User: I'm looking at the surface that an 85-residue helical minibinder covers on an ASCH domain-containing protein from Eubacteriales. These are the starting sequences.
Target: MLHEMRLKPDPFEGIEAGKKKIEFRLWDEKRRLIKPGDKILFTNTDTGQNILTYVVDIHKADSFVQLKEVLVKKNLIEENDFEPSTMLKYYSSEEEKEYGVVGVEIALLSD
Starting binder: QPLTREERREFERAERQVEALGREYERALRRNDEAAAEDTERRLRLAFVDNHRRLSKLSEEARERYVEAFLRIVDRLEALRRALQ

Computed backbone of the complex, before any changes:
């Protein structure tokens, strides 16, 4: 299945460079449709440029703090790659508790 | 780029597993067995995660070939599902 998602330039460029391997979201209705082996087309919100990825794995947790701990332990991110408190810009604490959270593990689909 | 003998052996094992699950899914779709189709798809996705991780440890080429093979199978199964609706 193909999913479409939007990213600001910095995270988009991180994917393009092969440095960003995890996308962080609420485990909401739309994200629950994403399965390992699906495709995600990311669009840069500023440039409109696209990049095609595939889903390597889905990592669920009750909170972004717990998700970070799990991903660091698995060596999928480093401590300074993600600060959970930054997600409060996008999601309330109530939403985080209601839906839970997800790290969508991605890789570039080879050209 | 050719695979090493070990890489080819592991790739072929992963490919056979995905092909077998694909045939199981196809049979469930053709007999309109929604529960079996859902269970088989779940197992197919779990197999992808496991095989992707295992082949990635061997080489980028083995991983890339596996992803291509998996996507071909999934694309065929999705087309079949649409055709049977």
């Amino acid at each position: 299945m193909l999913h479409e998602m939007r990213l600001k330039p910095d995270p988009f460029e991180g994917i393009e460079a092969g440095k960003k391997k995890i996308e962080f979201r609420l485990w909401d209705e739309k994200r629950r449709l994403i399965k390992p082996g699906d495709k995600i087309l990311f669009t840069n919100t500023d440039t409109g440029q696209n990049i095609l990825t595939y889903v390597v794995d889905i990592h669920k947790a009750d909170s972004f703090v717990q998700l970070k701990e799990v991903l660091v332990k698995k060596n999928l991110i480093e401590e300074n790659d993600f600060e959970p408190s930054t997600m409060l810009k996008y999601y309330s604490s109530e939403e985080e508790k209601e839906y839970g959270v997800v790290g969508v593990e991605i890789a570039l689909l080879s050209d | 780029q050719p695979l090493t003998r070990e890489e080819r052996r592991e790739f072929e094992r992963a490919e056979r597993q995905v092909e077998a699950l694909g045939r199981e899914y196809e049979r469930a779709l053709r007999r309109n067995d929604e529960a079996a189709a859902e269970d088989t798809e779940r197992r197919l996705r779990l197999a992808f995660v496991d095989n992707h991780r295992r082949l990635s440890k061997l080489s980028e080429e083995a991983r890339e070939r596996y992803v291509e093979a998996f996507l071909r199978i999934v694309d065929r199964l999705e087309a079949l599902r649409r055709a049977l609706q």
What does that surface look like?

Reply: It is a mixed patch. Target residues Pro36, Gly37, Tyr54 and Val56 offer a largely nonpolar centre, with charged Lys35, Asp38, Lys39 and Asp57 around it. Met1, Leu109 and Ser110 add loop contacts. The binder covers this with helices 2 and 3, while helix 1 makes no steady contact. Everything here, structures and rankings alike, is computed rather than measured, so real binding remains unknown.

User: The starting design is our first template. On helix 3, what happens with V67I plus L71E?

Reply: The pair ranks far worse, so the template stays. Binder Val67 packs against target Tyr54, and Leu71 against Lys39 and Leu109; with both changed, the model no longer places the binder confidently. A likely factor is the charge that L71E puts where a nonpolar side chain had packed, but the round can't separate the two substitutions.

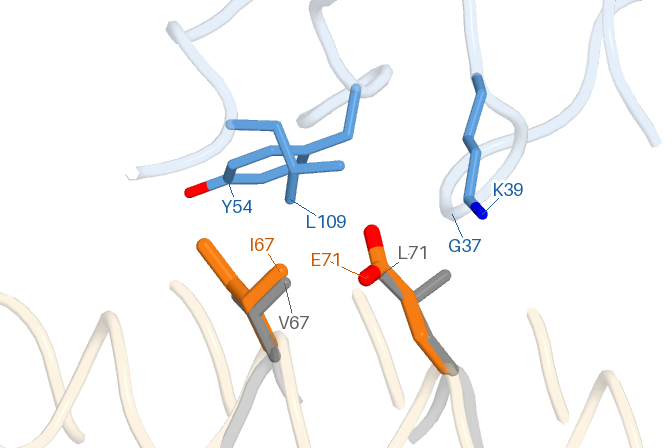
Close-up of V67I and L71E laid onto the earlier pose, near target Gly37, Lys39, Tyr54 and Leu109 (old side chains gray, new ones orange, target residues blue). Dashes in these pictures mark polar contacts in a single prediction; only those that persist from model to model count as bonds in the text.

User: Next, F48Y on helix 2, with R63E, E64D and V67Q on helix 3?

Reply: Together they are predicted to destabilize the complex strongly, and the template is kept. Phe48 had packed on target Pro36, Gly37, Tyr54 and Val56, and Val67 on Tyr54. Arg63 had hydrogen-bonded to Tyr54, and Glu64 to Ser110. None of these contacts can be relied on in the variant's uncertain pose. Added polarity at 48 and 67 may hurt in a nonpolar area, though no single change can be blamed.

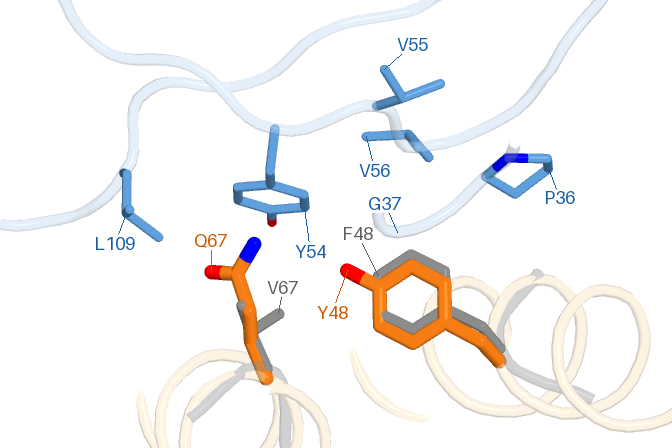
Close-up of F48Y and V67Q laid onto the earlier pose, near target Pro36, Gly37, Tyr54, Val55, Val56 and Leu109.

User: And R45K with V49L, R63M and E78R?

Reply: Predicted binding is far weaker, so nothing carries forward. Arg45 packs on target Lys35 and Pro36, hydrogen-bonds to Pro36's backbone and pairs with Asp38. Val49 packs on Pro36 and Asp57, and Glu78 hydrogen-bonds to Met1's backbone. Confidence in the whole arrangement is lost. Lysine keeps the positive charge at 45 but not arginine's broad, flat end group, which may matter; four simultaneous changes leave that open.

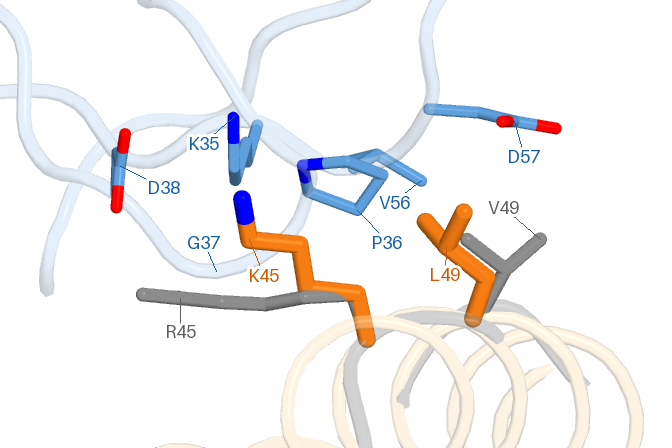
Close-up of R45K and V49L laid onto the earlier pose, near target Lys35, Pro36, Gly37, Asp38, Val56 and Asp57.

User: Let's try a single change, E64L.

Reply: It ranks about the same and is predicted to be harmless, but the template doesn't change. Glu64 gives up its hydrogen bond to target Ser110, and Leu64 finds no lasting partner. That contact probably contributes little by itself.

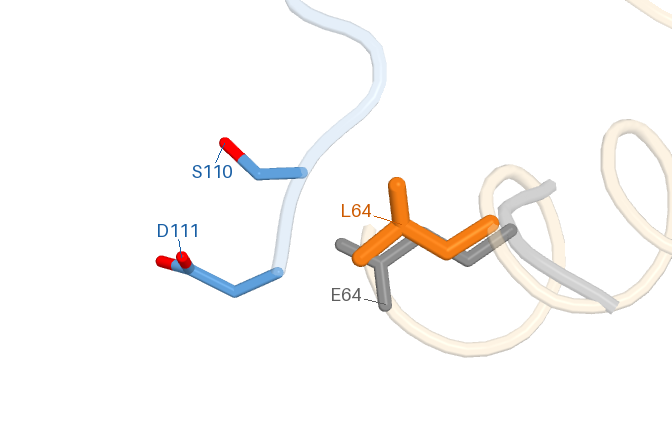
Close-up of E64L, near target Ser110 and Asp111.

User: What about R45E alone?

Reply: This one is expected to hurt badly, and the template stands. With nothing else altered, the loss of a trustworthy pose traces to position 45. Arginine's positive charge had paired with target Asp38; glutamate brings a negative charge instead, so repulsion is a reasonable inference.

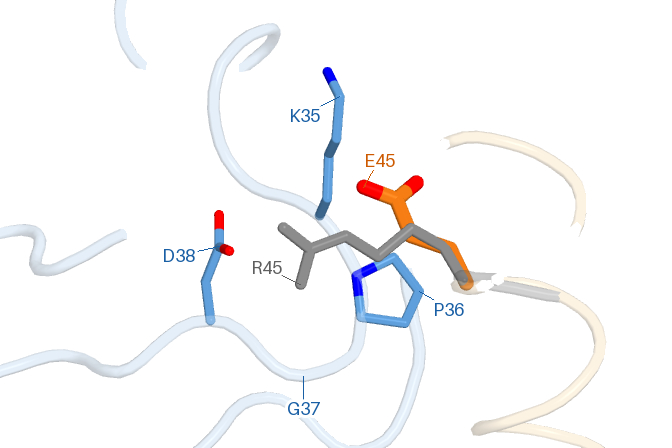
Close-up of R45E laid onto the earlier pose, near target Lys35, Pro36, Gly37 and Asp38.

User: Then R45H, F48Q and R53K on helix 2, plus D75N on helix 3?

Reply: The set ranks far worse and is dropped. It alters Arg45's contacts with target Lys35, Pro36 and Asp38, Phe48's nonpolar packing, and Arg53's salt bridge with Asp57. Asp75 had only a marginal contact with Lys39. Replacing Phe48's ring with a polar amide probably suits the centre poorly, but the shares of the four can't be divided.

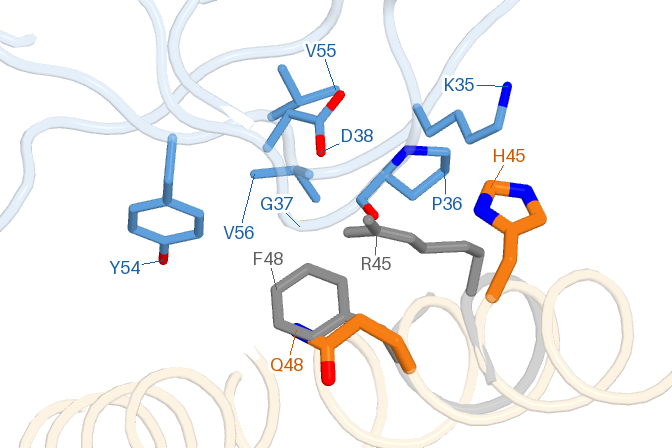
Close-up of R45H and F48Q laid onto the earlier pose, near target Lys35, Pro36, Gly37, Asp38, Tyr54, Val55 and Val56.

User: F48H on its own keeps an aromatic ring. How does it do?

Reply: Predicted binding is much weaker, and the template remains. Phenylalanine had packed on target Pro36, Gly37, Tyr54 and Val56, whereas histidine leaves the model without a dependable pose. The histidine ring is smaller and more polar, so being aromatic is apparently not enough here.

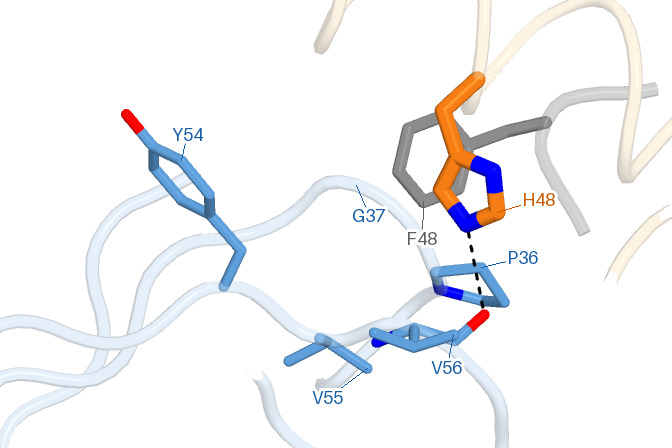
Close-up of F48H, near target Pro36, Gly37, Tyr54, Val55 and Val56.

User: Toward the end of helix 3, what does E78I do?

Reply: It is predicted to be very harmful, so Glu78 stays. Glutamate's side chain hydrogen-bonds to the backbone of target Met1. Isoleucine's side chain cannot form that bond, which plausibly explains why a single substitution costs the complex its confident placement.

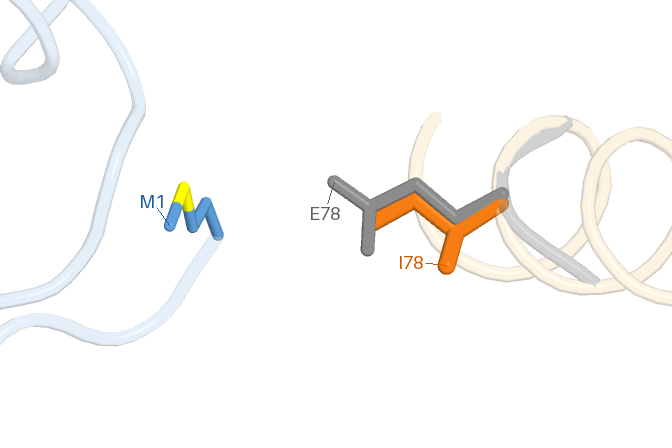
Close-up of E78I laid onto the earlier pose, near target Met1.

User: Now E6R on helix 1 with E64D on helix 3?

Reply: The pair ranks better, and both substitutions enter the template. The contacts don't explain why: residue 6 touches nothing steadily before or after, Asp64 only grazes target Ser110, and Arg63 even loses its hydrogen bond to Tyr54. Credit can't be assigned to either change.

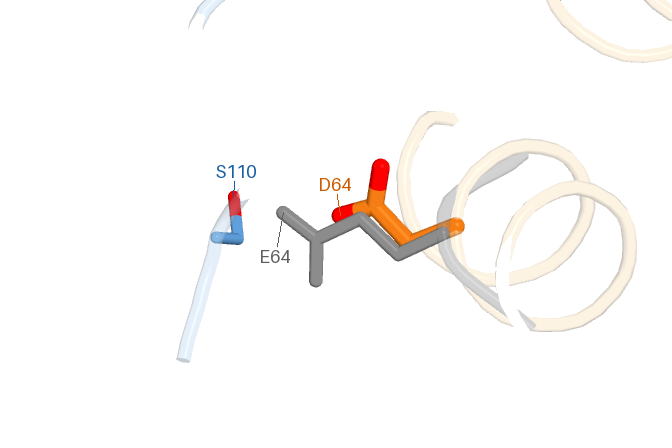
Close-up of E64D, near target Ser110.

User: With Arg6 and Asp64 in place, what about R45D and H52G?

Reply: They are predicted to destabilize the complex severely, leaving the template as it was. R45D reverses the charge facing target Asp38, while H52G removes a side chain that hydrogen-bonds to Tyr54 and packs on Tyr54 and Val56. The pose becomes unreliable. Charge repulsion at 45 is a likely contributor, in line with R45E, but glycine's part is unresolved.

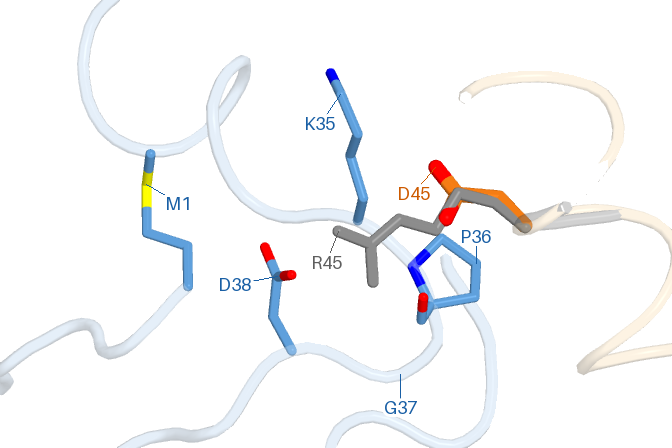
Close-up of R45D laid onto the earlier pose, near target Met1, Lys35, Pro36, Gly37 and Asp38.

User: E41D, V49I and H52Q on helix 2, together with R63H on helix 3?

Reply: The combination ranks far worse, although many contacts survive in the model. Asp41 gains a salt bridge with target Lys35, Arg53 gains one with Glu105, and Ile49 still packs on Pro36 and Asp57. Residue 63 merely brushes Tyr54 in either form. The visible loss is at 52, where glutamine no longer hydrogen-bonds to Tyr54 and scarcely meets Val56. That may be part of the cause, but it isn't isolated. The template holds.

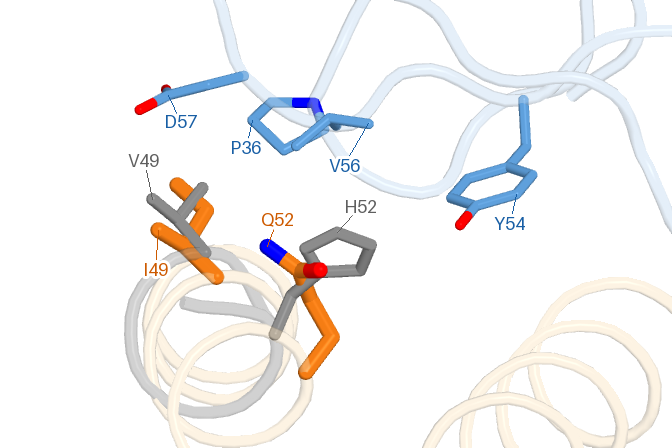
Close-up of V49I and H52Q, near target Pro36, Tyr54, Val56 and Asp57.

User: Does Y25F on helix 1 matter?

Reply: It makes practically no difference, and the template keeps Tyr25. Neither side chain has a steady target contact, so removing one hydroxyl group there would be expected to change little at the interface.

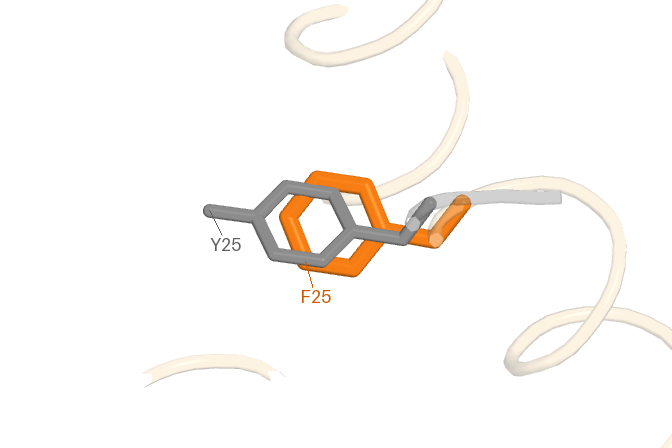
Close-up of Y25F, with no target residue close enough to be drawn.

User: Back on helix 3, how about L71Q by itself?

Reply: Predicted binding drops sharply, so Leu71 is retained. Leucine packs on target Lys39 and Leu109; with glutamine, no confident complex emerges. Polarity in place of a nonpolar side chain is the probable problem, and here it stands alone.

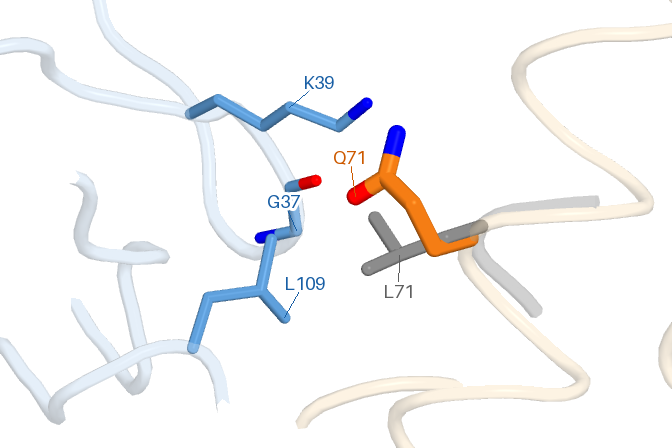
Close-up of L71Q laid onto the earlier pose, near target Gly37, Lys39 and Leu109.

User: F48D, H52I and R53K on helix 2, with D64H on helix 3?

Reply: This group is expected to hurt greatly, and it is rejected. Phe48 and His52 share target Tyr54 and Val56, Arg53 pairs with Asp57, and Asp64 lies at the margin by Ser110. The variant has no reliable pose. A negative charge in Phe48's nonpolar surroundings is a likely liability, though the other three changes may contribute.

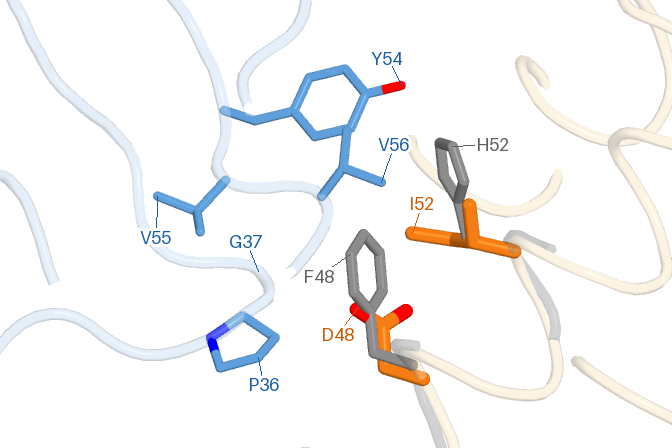
Close-up of F48D and H52I laid onto the earlier pose, near target Pro36, Gly37, Tyr54, Val55 and Val56.

User: What about P2R, in the loop before helix 1?

Reply: It ranks far better, and Arg2 joins the template. Neither proline nor arginine at this position has a steady target contact, so the interface offers no explanation. The benefit is a prediction without a visible cause.

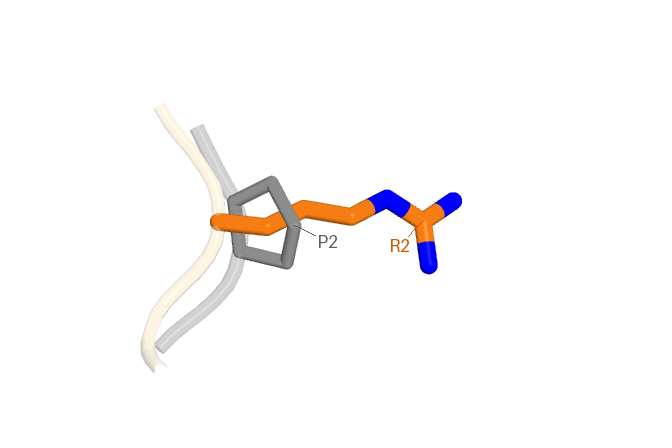
Close-up of P2R, with no target residue close enough to be drawn.

User: Now R45M, F48D and V49F on helix 2, with F70H on helix 3?

Reply: The four are predicted to be highly harmful together, and the template is unchanged. Arg45 loses the charge that pairs with target Asp38, Phe48 becomes acidic amid nonpolar neighbours, and Val49 and Phe70 give up side chains that packed on Pro36 with Asp57 and on Gly37, respectively. Mismatched charge and polarity probably contribute, but not in known proportions.

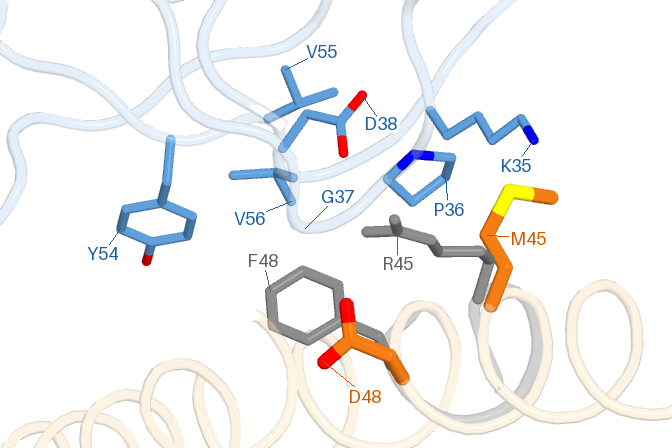
Close-up of R45M and F48D laid onto the earlier pose, near target Lys35, Pro36, Gly37, Asp38, Tyr54, Val55 and Val56.

User: Q17H and E19R on helix 1, with E68N and L71I on helix 3?

Reply: Together they are expected to help, and all four are carried forward. Ile71 keeps the packing on target Lys39 and Leu109, consistent with one nonpolar side chain replacing another. Asn68 lightly touches Leu109 and Ser110, and Asp64 now hydrogen-bonds to Ser110. Residues 17 and 19 stay clear of the target. Which change brings the gain is unknown.

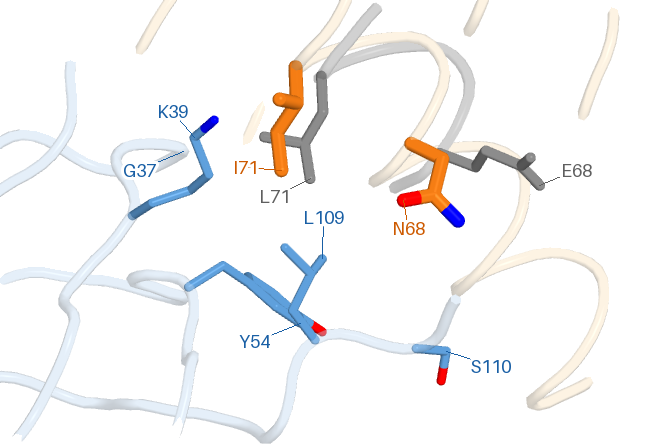
Close-up of E68N and L71I, near target Gly37, Lys39, Tyr54, Leu109 and Ser110.

User: And F11L with E24D, both on helix 1?

Reply: The ranking hardly moves, so neither is adopted. Neither position has a steady target contact in either form, and both swaps preserve the general character, nonpolar at 11 and acidic at 24.

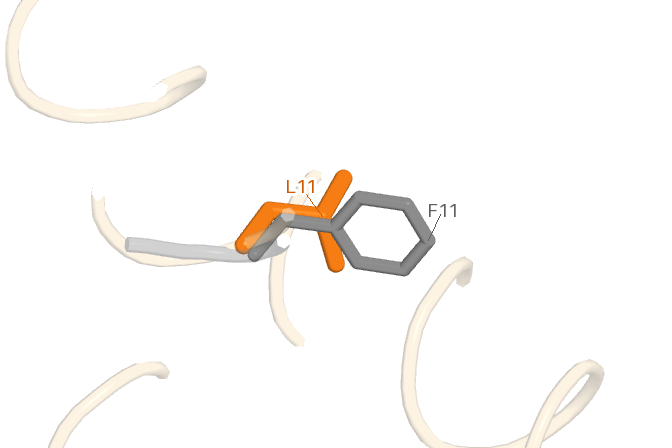
Close-up of F11L, with no target residue close enough to be drawn.

User: Which design is best overall, then?

Reply: The template that carries P2R, E6R, Q17H, E19R, E64D, E68N and L71I. It ranks far better than the starting design, with a confident predicted interface.
Best design: QRLTRRERREFERAERHVRALGREYERALRRNDEAAAEDTERRLRLAFVDNHRRLSKLSEEARDRYVNAFIRIVDRLEALRRALQ

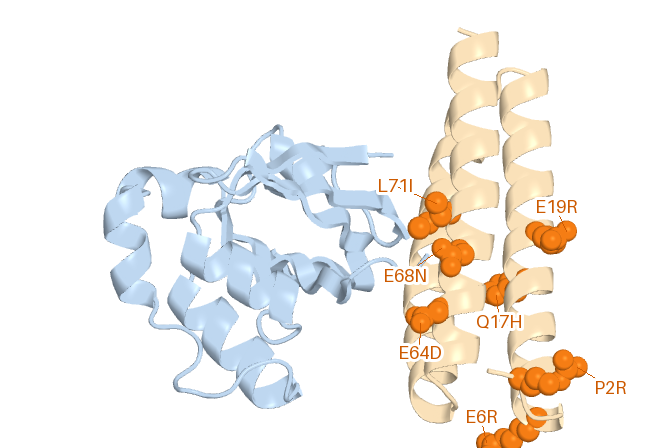
The whole final complex, with the target pale blue, the binder pale orange and the side chains that differ from the start as orange spheres.

User: So what does this target want from a binder?

Reply: The predictions favor keeping Arg45 for target Lys35, Pro36 and Asp38: every replacement tried ranks far worse, and R45E does so alone. Phe48 should stay a large nonpolar aromatic over Pro36, Gly37, Tyr54 and Val56; histidine alone fails there, as do mixtures containing tyrosine, glutamine or aspartate. Position 71 wants a nonpolar side chain against Lys39 and Leu109: leucine and isoleucine both fit, whereas glutamine alone is harmful. Glu78 should remain to reach Met1's backbone, since isoleucine is not tolerated.

The case is softer for Val49, His52, Arg53, Val67 and Phe70. Their contacts look useful, but they were changed only in groups. Position 64 is more forgiving, as leucine is neutral and aspartate sits in the best design. Changes away from the interface, P2R above all, can also improve the ranking for reasons the contacts don't show. What to avoid is acidic residues at 45 and polar or charged ones at 48 and 71.